Substitutions in a minibinder against a Streptococcus thermophilus protein

The target is the N6 adenine-specific DNA methyltransferase N-terminal domain-containing protein from Streptococcus thermophilus.

Target sequence: MWALLNQTRGQIGLTAYKDYIFGLLFYKYLSEKATQWLGEVLRGDTWENVYGQDPVRALDYMKQKLGYAIQPKEFFKDWEAAIHEERFNIPMISDSFGHFNQQIVFEAKDDFEGIFDGMRFDSSDLGSNAQARASVMISMIELLSAP

Starting minibinder: SRRSFRKIARYYFKKLRDSENPDEMLDIFNDFEEAASDADDDEDAELFKELLAALKAVIELMAELQRRRQ

Predicted complex (target, then binder):
């Protein structure tokens, strides 16, 4: 964050990064809440295994409890792991948000309205090419991963 | 109960996104923190505290960076 904000030295830079940072932070919270719930209900099994047996039923179970669902490999922690393993790319995060939006129950849609609107992963605000945009996203995710 | 924090969070995250001034964002954050405290009606209080602490740290960093620019 520091280096990115310092490079822009302007309100537009701060405004653009703010939309991503706040959206990412909220998604991190949703990921952690889902992880906490999974730890309470899976009793040693894994979300990957449960989802793999019956994806539709697994997602419906999470949606009934949380009002939303997150597929395996699409948690905030999964992006952190991909970064550590040097395999992170923009589709990992953009696909995750696309799938997340499909898994919001009707009664919960208003809870999320507007929160993610400024997060465009093909925006020149992130960078002029895919690699530059991925680097910016990595920096934001790493900043939010620090205690 | 399971939606009360998310509704509060949605309201205040949108206010923060609309703000152009990190000092104003700190004021908005104080209101958010108070509202979240009043809505502690489920067992996720520790996750709420972690979210709020991270958000405050980000806003404080933005305020510091703004003070250092030319």
């Amino acid at each position: 964050m520091w280096a990115l904000l310092n490079q822009t030295r302007g309100q537009i830079g701060l405004t653009a990064y703010k939309d991503y940072i706040f959206g990412l932070l909220f998604y991190k919270y949703l990921s952690e809440k889902a992880t906490q719930w999974l730890g309470e209900v899976l009793r040693g099994d894994t979300w990957e295994n449960v989802y793999g047996q019956d994806p539709v039923r697994a997602l419906d179970y999470m949606k009934q409890k949380l009002g939303y669902a997150i597929q395996p490999k699409e948690f905030f922690k999964d992006w952190e792991a991909a970064i550590h393993e040097e395999r992170f790319n923009i589709p990992m995060i953009s696909d995750s948000f696309g799938h997340f939006n499909q898994q919001i129950v009707f009664e919960a849609k208003d809870d999320f309205e507007g929160i993610f609107d400024g997060m465009r992963f093909d925006s020149s605000d992130l960078g002029s090419n895919a690699q530059a945009r991925a680097s910016v996203m990595i920096s934001m995710i790493e900043l939010l991963s620090a205690p | 109960s399971r939606r009360s924090f998310r509704k509060i969070a949605r309201y205040y995250f949108k206010k923060l996104r609309d703000s152009e001034n990190p000092d104003e964002m700190l004021d908005i954050f104080n209101d958010f923190e108070e509202a979240a405290s009043d809505a502690d009606d489920d067992e996720d209080a520790e996750l709420f505290k972690e979210l709020l602490a991270a958000l405050k740290a980000v806003i404080e960093l933005m305020a510091e960076l703004q003070r250092r620019r030319q």

All structures and binding effects described here are computed, and none has been measured.

1. L47F and L55F, both in the binder's third helix, give a large predicted loss. F47 keeps the leucine's contacts with target Y29, E32 and Q36 but loses K33, while F55 still lies against target F22 and L25. Binder A54 also loses touch with target L25. The rings may be too bulky for this helix face, though either could be responsible. The starting sequence remains the working design.

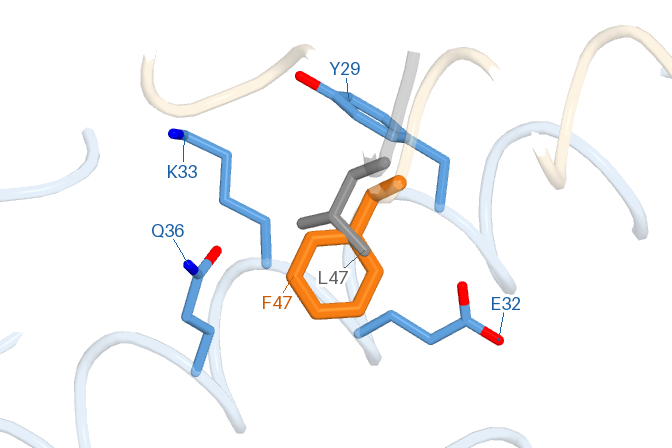
L47F beside target Y29, E32, K33 and Q36, with the old side chain gray, the new one orange and the target's residues blue. These views use one predicted model apiece and draw its polar contacts as dashes; a bond that most other predictions lack is treated as absent in the text.

2. R10E with L55R is predicted to impair binding severely, and the variant cannot be placed reliably on the target. R10, in the first helix, had paired with target E113 and hydrogen-bonded to the backbone of D110 and E113. Glutamate would bring negative charge to that acidic patch, while R55 would put a charge against hydrophobic target F22 and L25. Both are plausible causes, and neither is kept.

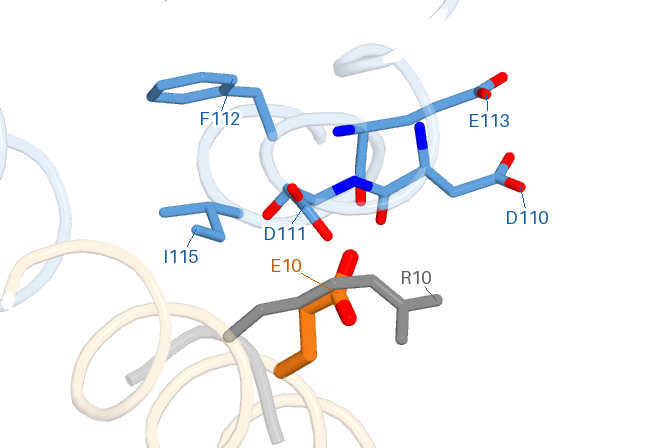
R10E and the target stretch from D110 to I115.

3. The predicted effect of D44A with L61Y is strongly negative, and the binder's position is again uncertain. Alanine cannot form the salt bridge that loop residue D44 makes with target K33. Tyrosine puts a larger, more polar group where L61, in the third helix, touches target M1. Without a dependable structure the cause stays open, and the pair is dropped.

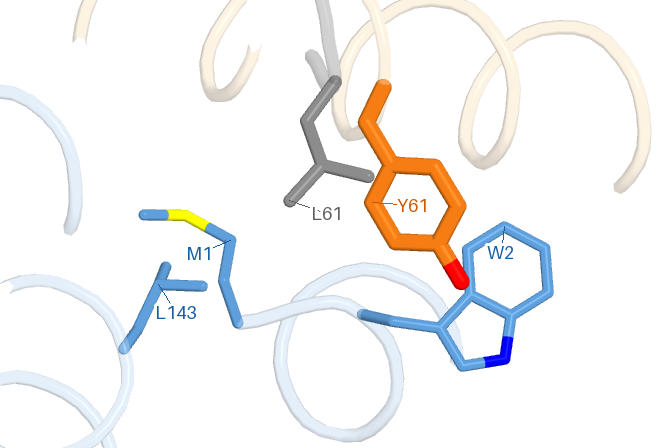
L61Y laid onto the earlier design's pose, near target M1, W2 and L143.

4. L65V and R69N, near the binder's C-terminus, leave predicted binding essentially unchanged. L65 rests against target W2 and L5, whereas the shorter valine only grazes N6. R69 brushes target R9, G10 and Q11, and asparagine finds no lasting partner. These contacts appear to contribute little, and the working design stays as it is.

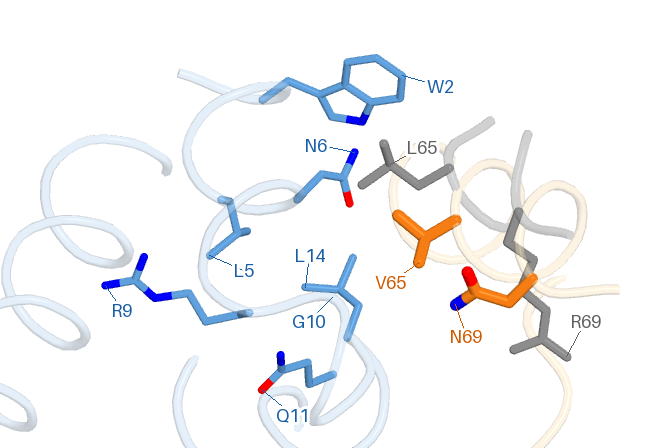
L65V and R69N with target W2, L5, N6 and R9 to Q11.

5. The variant carrying L47E and I59P is expected to be a much weaker binder. Of the leucine's partners, target Y29, E32, K33 and Q36, E47 retains only K33. Position 59 moves from target F22 to L5 as the whole binder shifts, and the salt bridge from binder R10 to target E113 breaks. Proline probably disrupts the third helix, and glutamate may be unwelcome beside target E32. Both are discarded.

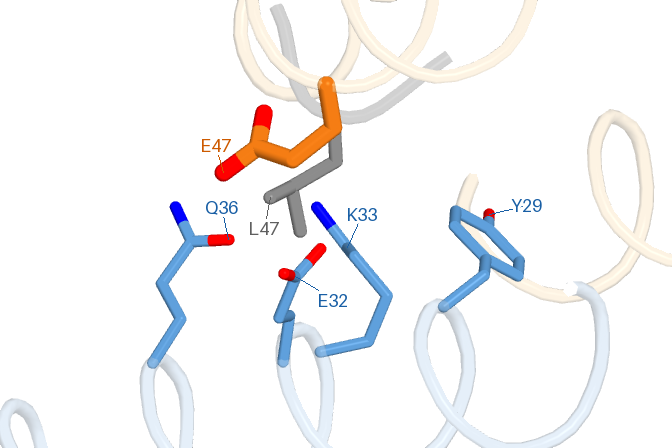
L47E among target Y29, E32, K33 and Q36.

6. S19A with L51V is inferior by the score and is set aside. Loop position 19 bonds to target K18 through its backbone, which alanine preserves. V51, in the third helix, still meets target L25 and Y29, but neighboring A54 loses its contact with L25. The smaller valine may fill this hydrophobic site less well, although the substitutions are not tested separately.

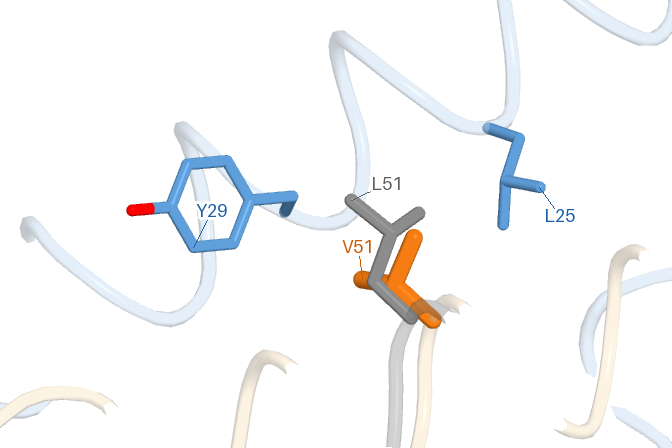
L51V next to target L25 and Y29.

7. A54K with L65V brings a predicted gain. A54, in the third helix, touches only target L25. Lysine keeps that contact, extends to L144 and hydrogen-bonds to the backbone of L143 and A146. Its long chain can cover hydrophobic surface while its amine meets carbonyls at the end of a target helix. V65 holds target W2 but loses L5. Since L65V was part of a neutral pair in variant 4, K54 is the likelier source of the gain. Both enter the working design.

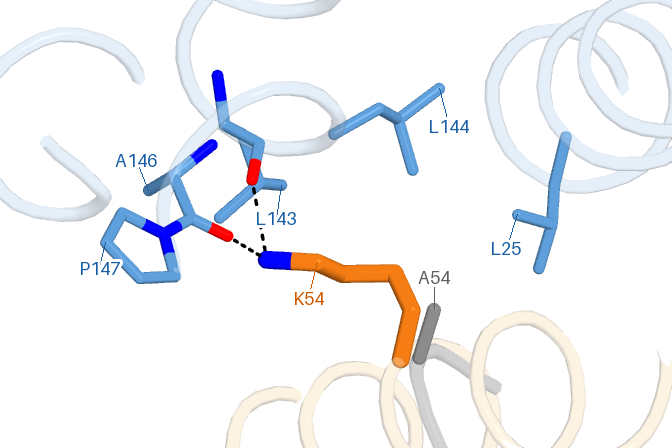
A54K with target L25, L143, L144, A146 and P147.

8. A large predicted loss follows L47F with M62R. F47 again loses target K33. M62, farther along the third helix, lies against target L14 and K18, but arginine keeps only L14, possibly because K18 repels it. Binder K54 also loses target L25 and its bond to the L143 backbone. L47F has now appeared in two poor variants, though never alone, and neither substitution is adopted.

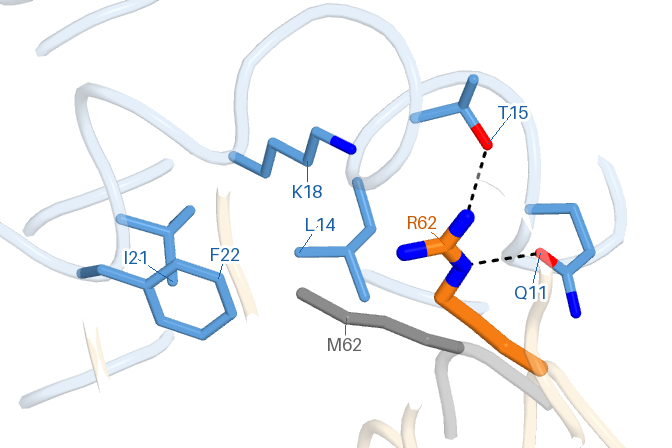
M62R near target L14, T15, K18, I21 and F22.

9. R17Q with E50R is predicted to improve binding. In the third helix, E50 sat close to target E32, and arginine turns that like-charge pairing into a salt bridge. In the first helix, Q17 gives up the arginine's salt bridge to target D19 and its bond to the G114 backbone. It keeps its backbone bond to target K18, contacts F22 and hydrogen-bonds to the I115 backbone. Nearby, binder K14 settles against target G114 and I115, and binder E20 pairs with K18. Either substitution could account for the gain, and both join the working design.

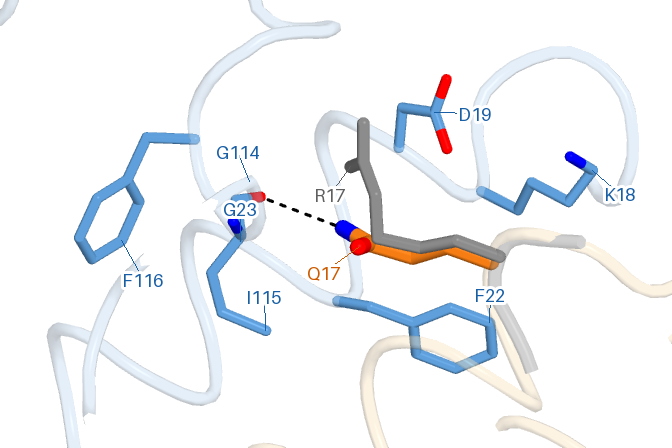
R17Q with target K18, D19, F22, G114 and I115.

10. R10A with S19A has no appreciable predicted effect and is not carried forward. A10 keeps target D111 but loses the arginine's contacts with E113 and I115. A19 makes a backbone bond to target K18, which serine now only skims. Binder K14 picks up a bond to the target D110 backbone, perhaps compensating. The arginine at position 10 seems dispensable despite its reach.

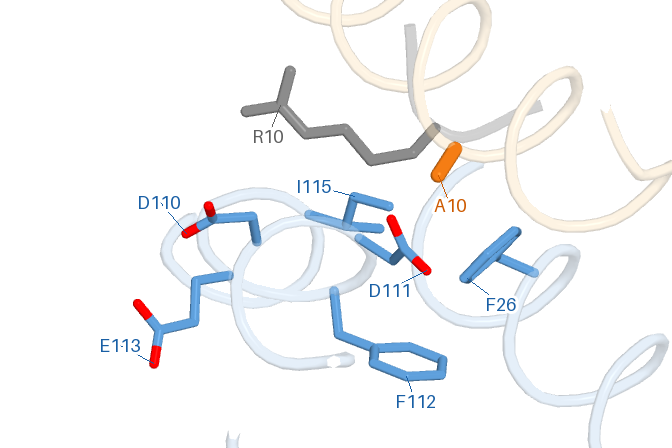
R10A beside target D110, D111, E113 and I115.

11. With K7R and R68A, predicted binding holds level. Either lysine or arginine at position 7 of the first helix forms a salt bridge with target D111, as expected for an exchange that preserves charge. Position 68 has no persistent target partner before or after. The working design is retained.

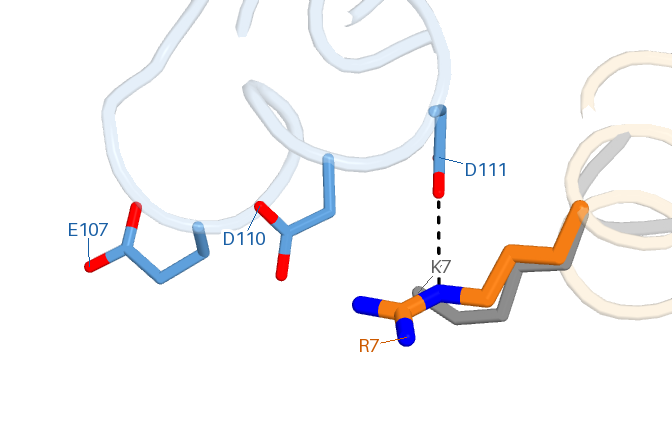
K7R with target E107, D110 and D111.

12. R50H with L51I yields neither a predicted gain nor a loss, and is not kept. Histidine replaces the salt bridge to target E32 with a hydrogen bond. I51 stays against target Y29 but leaves L25. This part of the third helix apparently accepts another polar partner for E32, together with a hydrophobic residue as large as leucine.

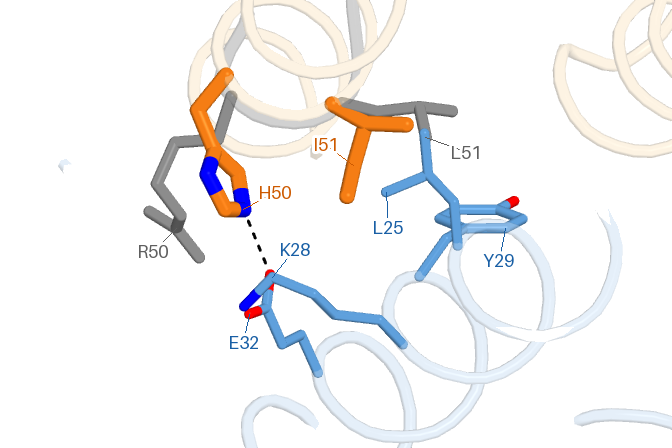
L51I and R50H facing target L25, K28, Y29 and E32.

13. For R6T with Q17Y, both in the first helix, the predicted effect is negative. R6 forms a salt bridge with target D111, bonds to the L66 backbone and lies against Y68 and F112. Threonine keeps only simple contact with D111 and F112. Y17 adds contact with target D19 and a bond to the G23 backbone, but binder K14 loses target G114 and I115. The tyrosine's new contacts may fail to offset the missing arginine, or its bulk may carry a cost too. The pair is rejected.

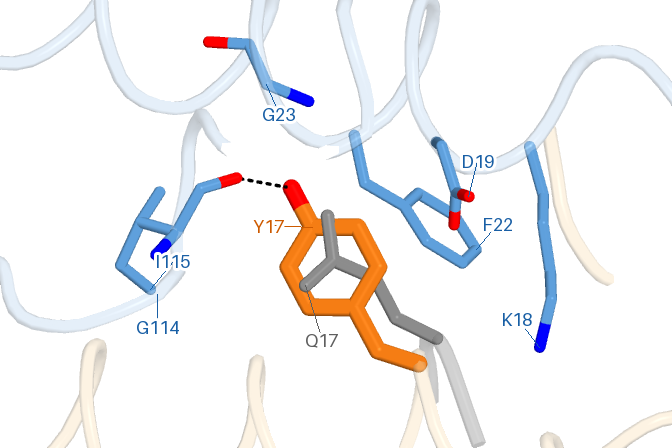
Q17Y among target K18, D19, F22, G23, G114 and I115.

14. R6A with R50Q is expected to make a weaker binder. A6 merely touches target D111, with no salt bridge and no reach to L66, Y68 or F112. Q50 hardly meets target E32, so that salt bridge goes too. Both variants that shorten R6 fare worse, which suggests that it matters, though each carries a second substitution. Both arginines stay in the working design.

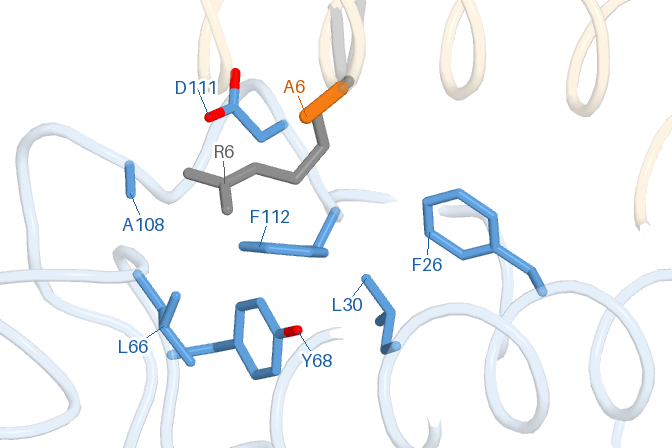
R6A with target L66, Y68, D111 and F112.

15. R68A with R69N makes little predicted difference. Position 68 remains without a stable partner. In the working design R69 bonds to the target G10 backbone and rests against I12, whereas asparagine has only glancing contacts with T8, R9, G10 and G13. The end of the third helix again looks tolerant, and nothing is carried forward.

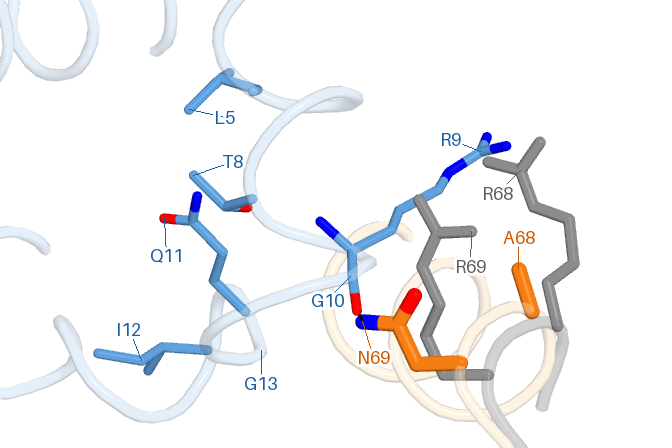
R69N and R68A near target residues T8 to G13.

16. Combining R10A and R69N is also neutral in prediction. A10 once more retains only target D111, while binder K14 gains bonds to the backbone of target D110 and E113, possibly standing in for the arginine. N69 bonds to the backbone of target Q11 in place of G10. Neither arginine appears essential, but removing them offers no advantage, so both remain.

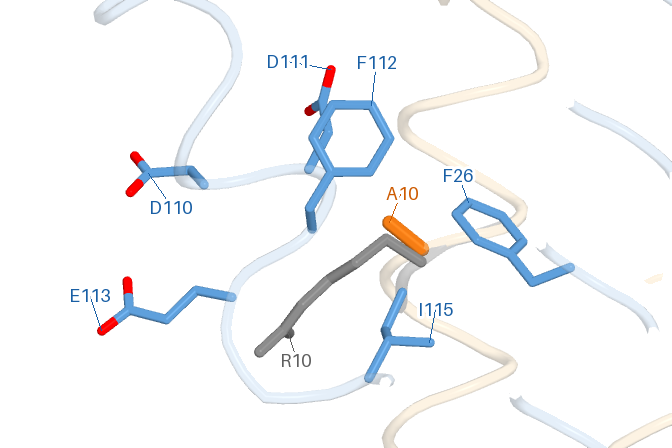
R10A alongside target F26 and residues D110 to I115.

17. F13W with S19W produces a large predicted loss. W13, in the first helix, keeps the phenylalanine's contacts with target F22, L25 and F26, adds I115 and bonds to the F22 backbone. W19 makes a backbone bond to target K18. However, binder E20 loses its salt bridge to K18, binder M62 loses target F22, and binder K14 loses I115. The large rings may crowd their neighbors, though the contacts do not fully explain so steep a drop. Neither is kept.

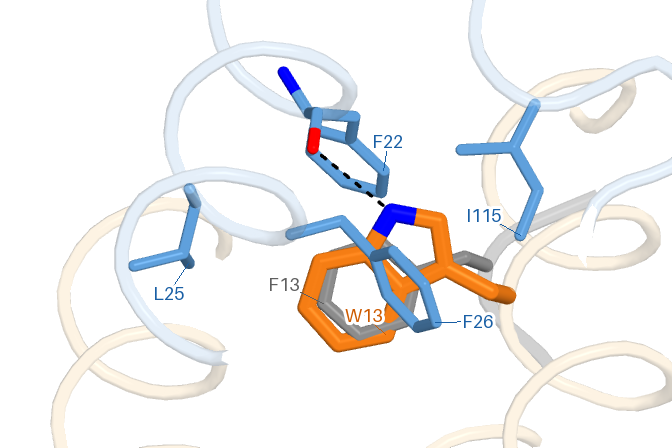
F13W against target F22, L25, F26 and I115.

The best design overall is variant 9, which carries R17Q, E50R, A54K and L65V. It is predicted to bind far better than the start, and its interface is modelled with confidence.

Final sequence: SRRSFRKIARYYFKKLQDSENPDEMLDIFNDFEEAASDADDDEDAELFKRLLAKLKAVIELMAEVQRRRQ

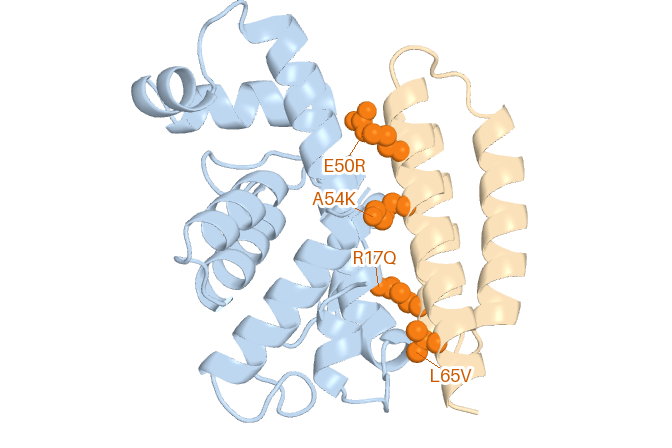
The final complex, with the target pale blue, the binder pale orange and the side chains that differ from the start as orange spheres.

The predictions favor a binder that covers target F22, L25, F26 and Y29 with closely fitting hydrophobic side chains. Binder F5, F13 and L16 supply these from the first helix, and F48, L51, L55 and I59 from the third, flanked by L47 and M62. Because the substitutions all come in pairs, preferences at single positions are inferences.

Around this core, the predictions favor long polar side chains matched to the target: arginine at 6 for target D111 and the L66 backbone, lysine at 54 for the L143 and A146 backbone, and arginine or histidine at 50 for E32. Glutamine suits position 17, beside target F22 and I115, and D44 provides an acidic partner for target K33. Position 7 accepts either lysine or arginine and position 10 accepts alanine, while 65, 68 and 69 tolerate smaller residues.

The predictions disfavor variants that enlarge the core residues at 13, 47 or 55, introduce charge at 47, 55 or 62, shorten R6 or L51, or place proline within the third helix. Acidic residues facing target E32 or the D110 to E113 patch also look best avoided.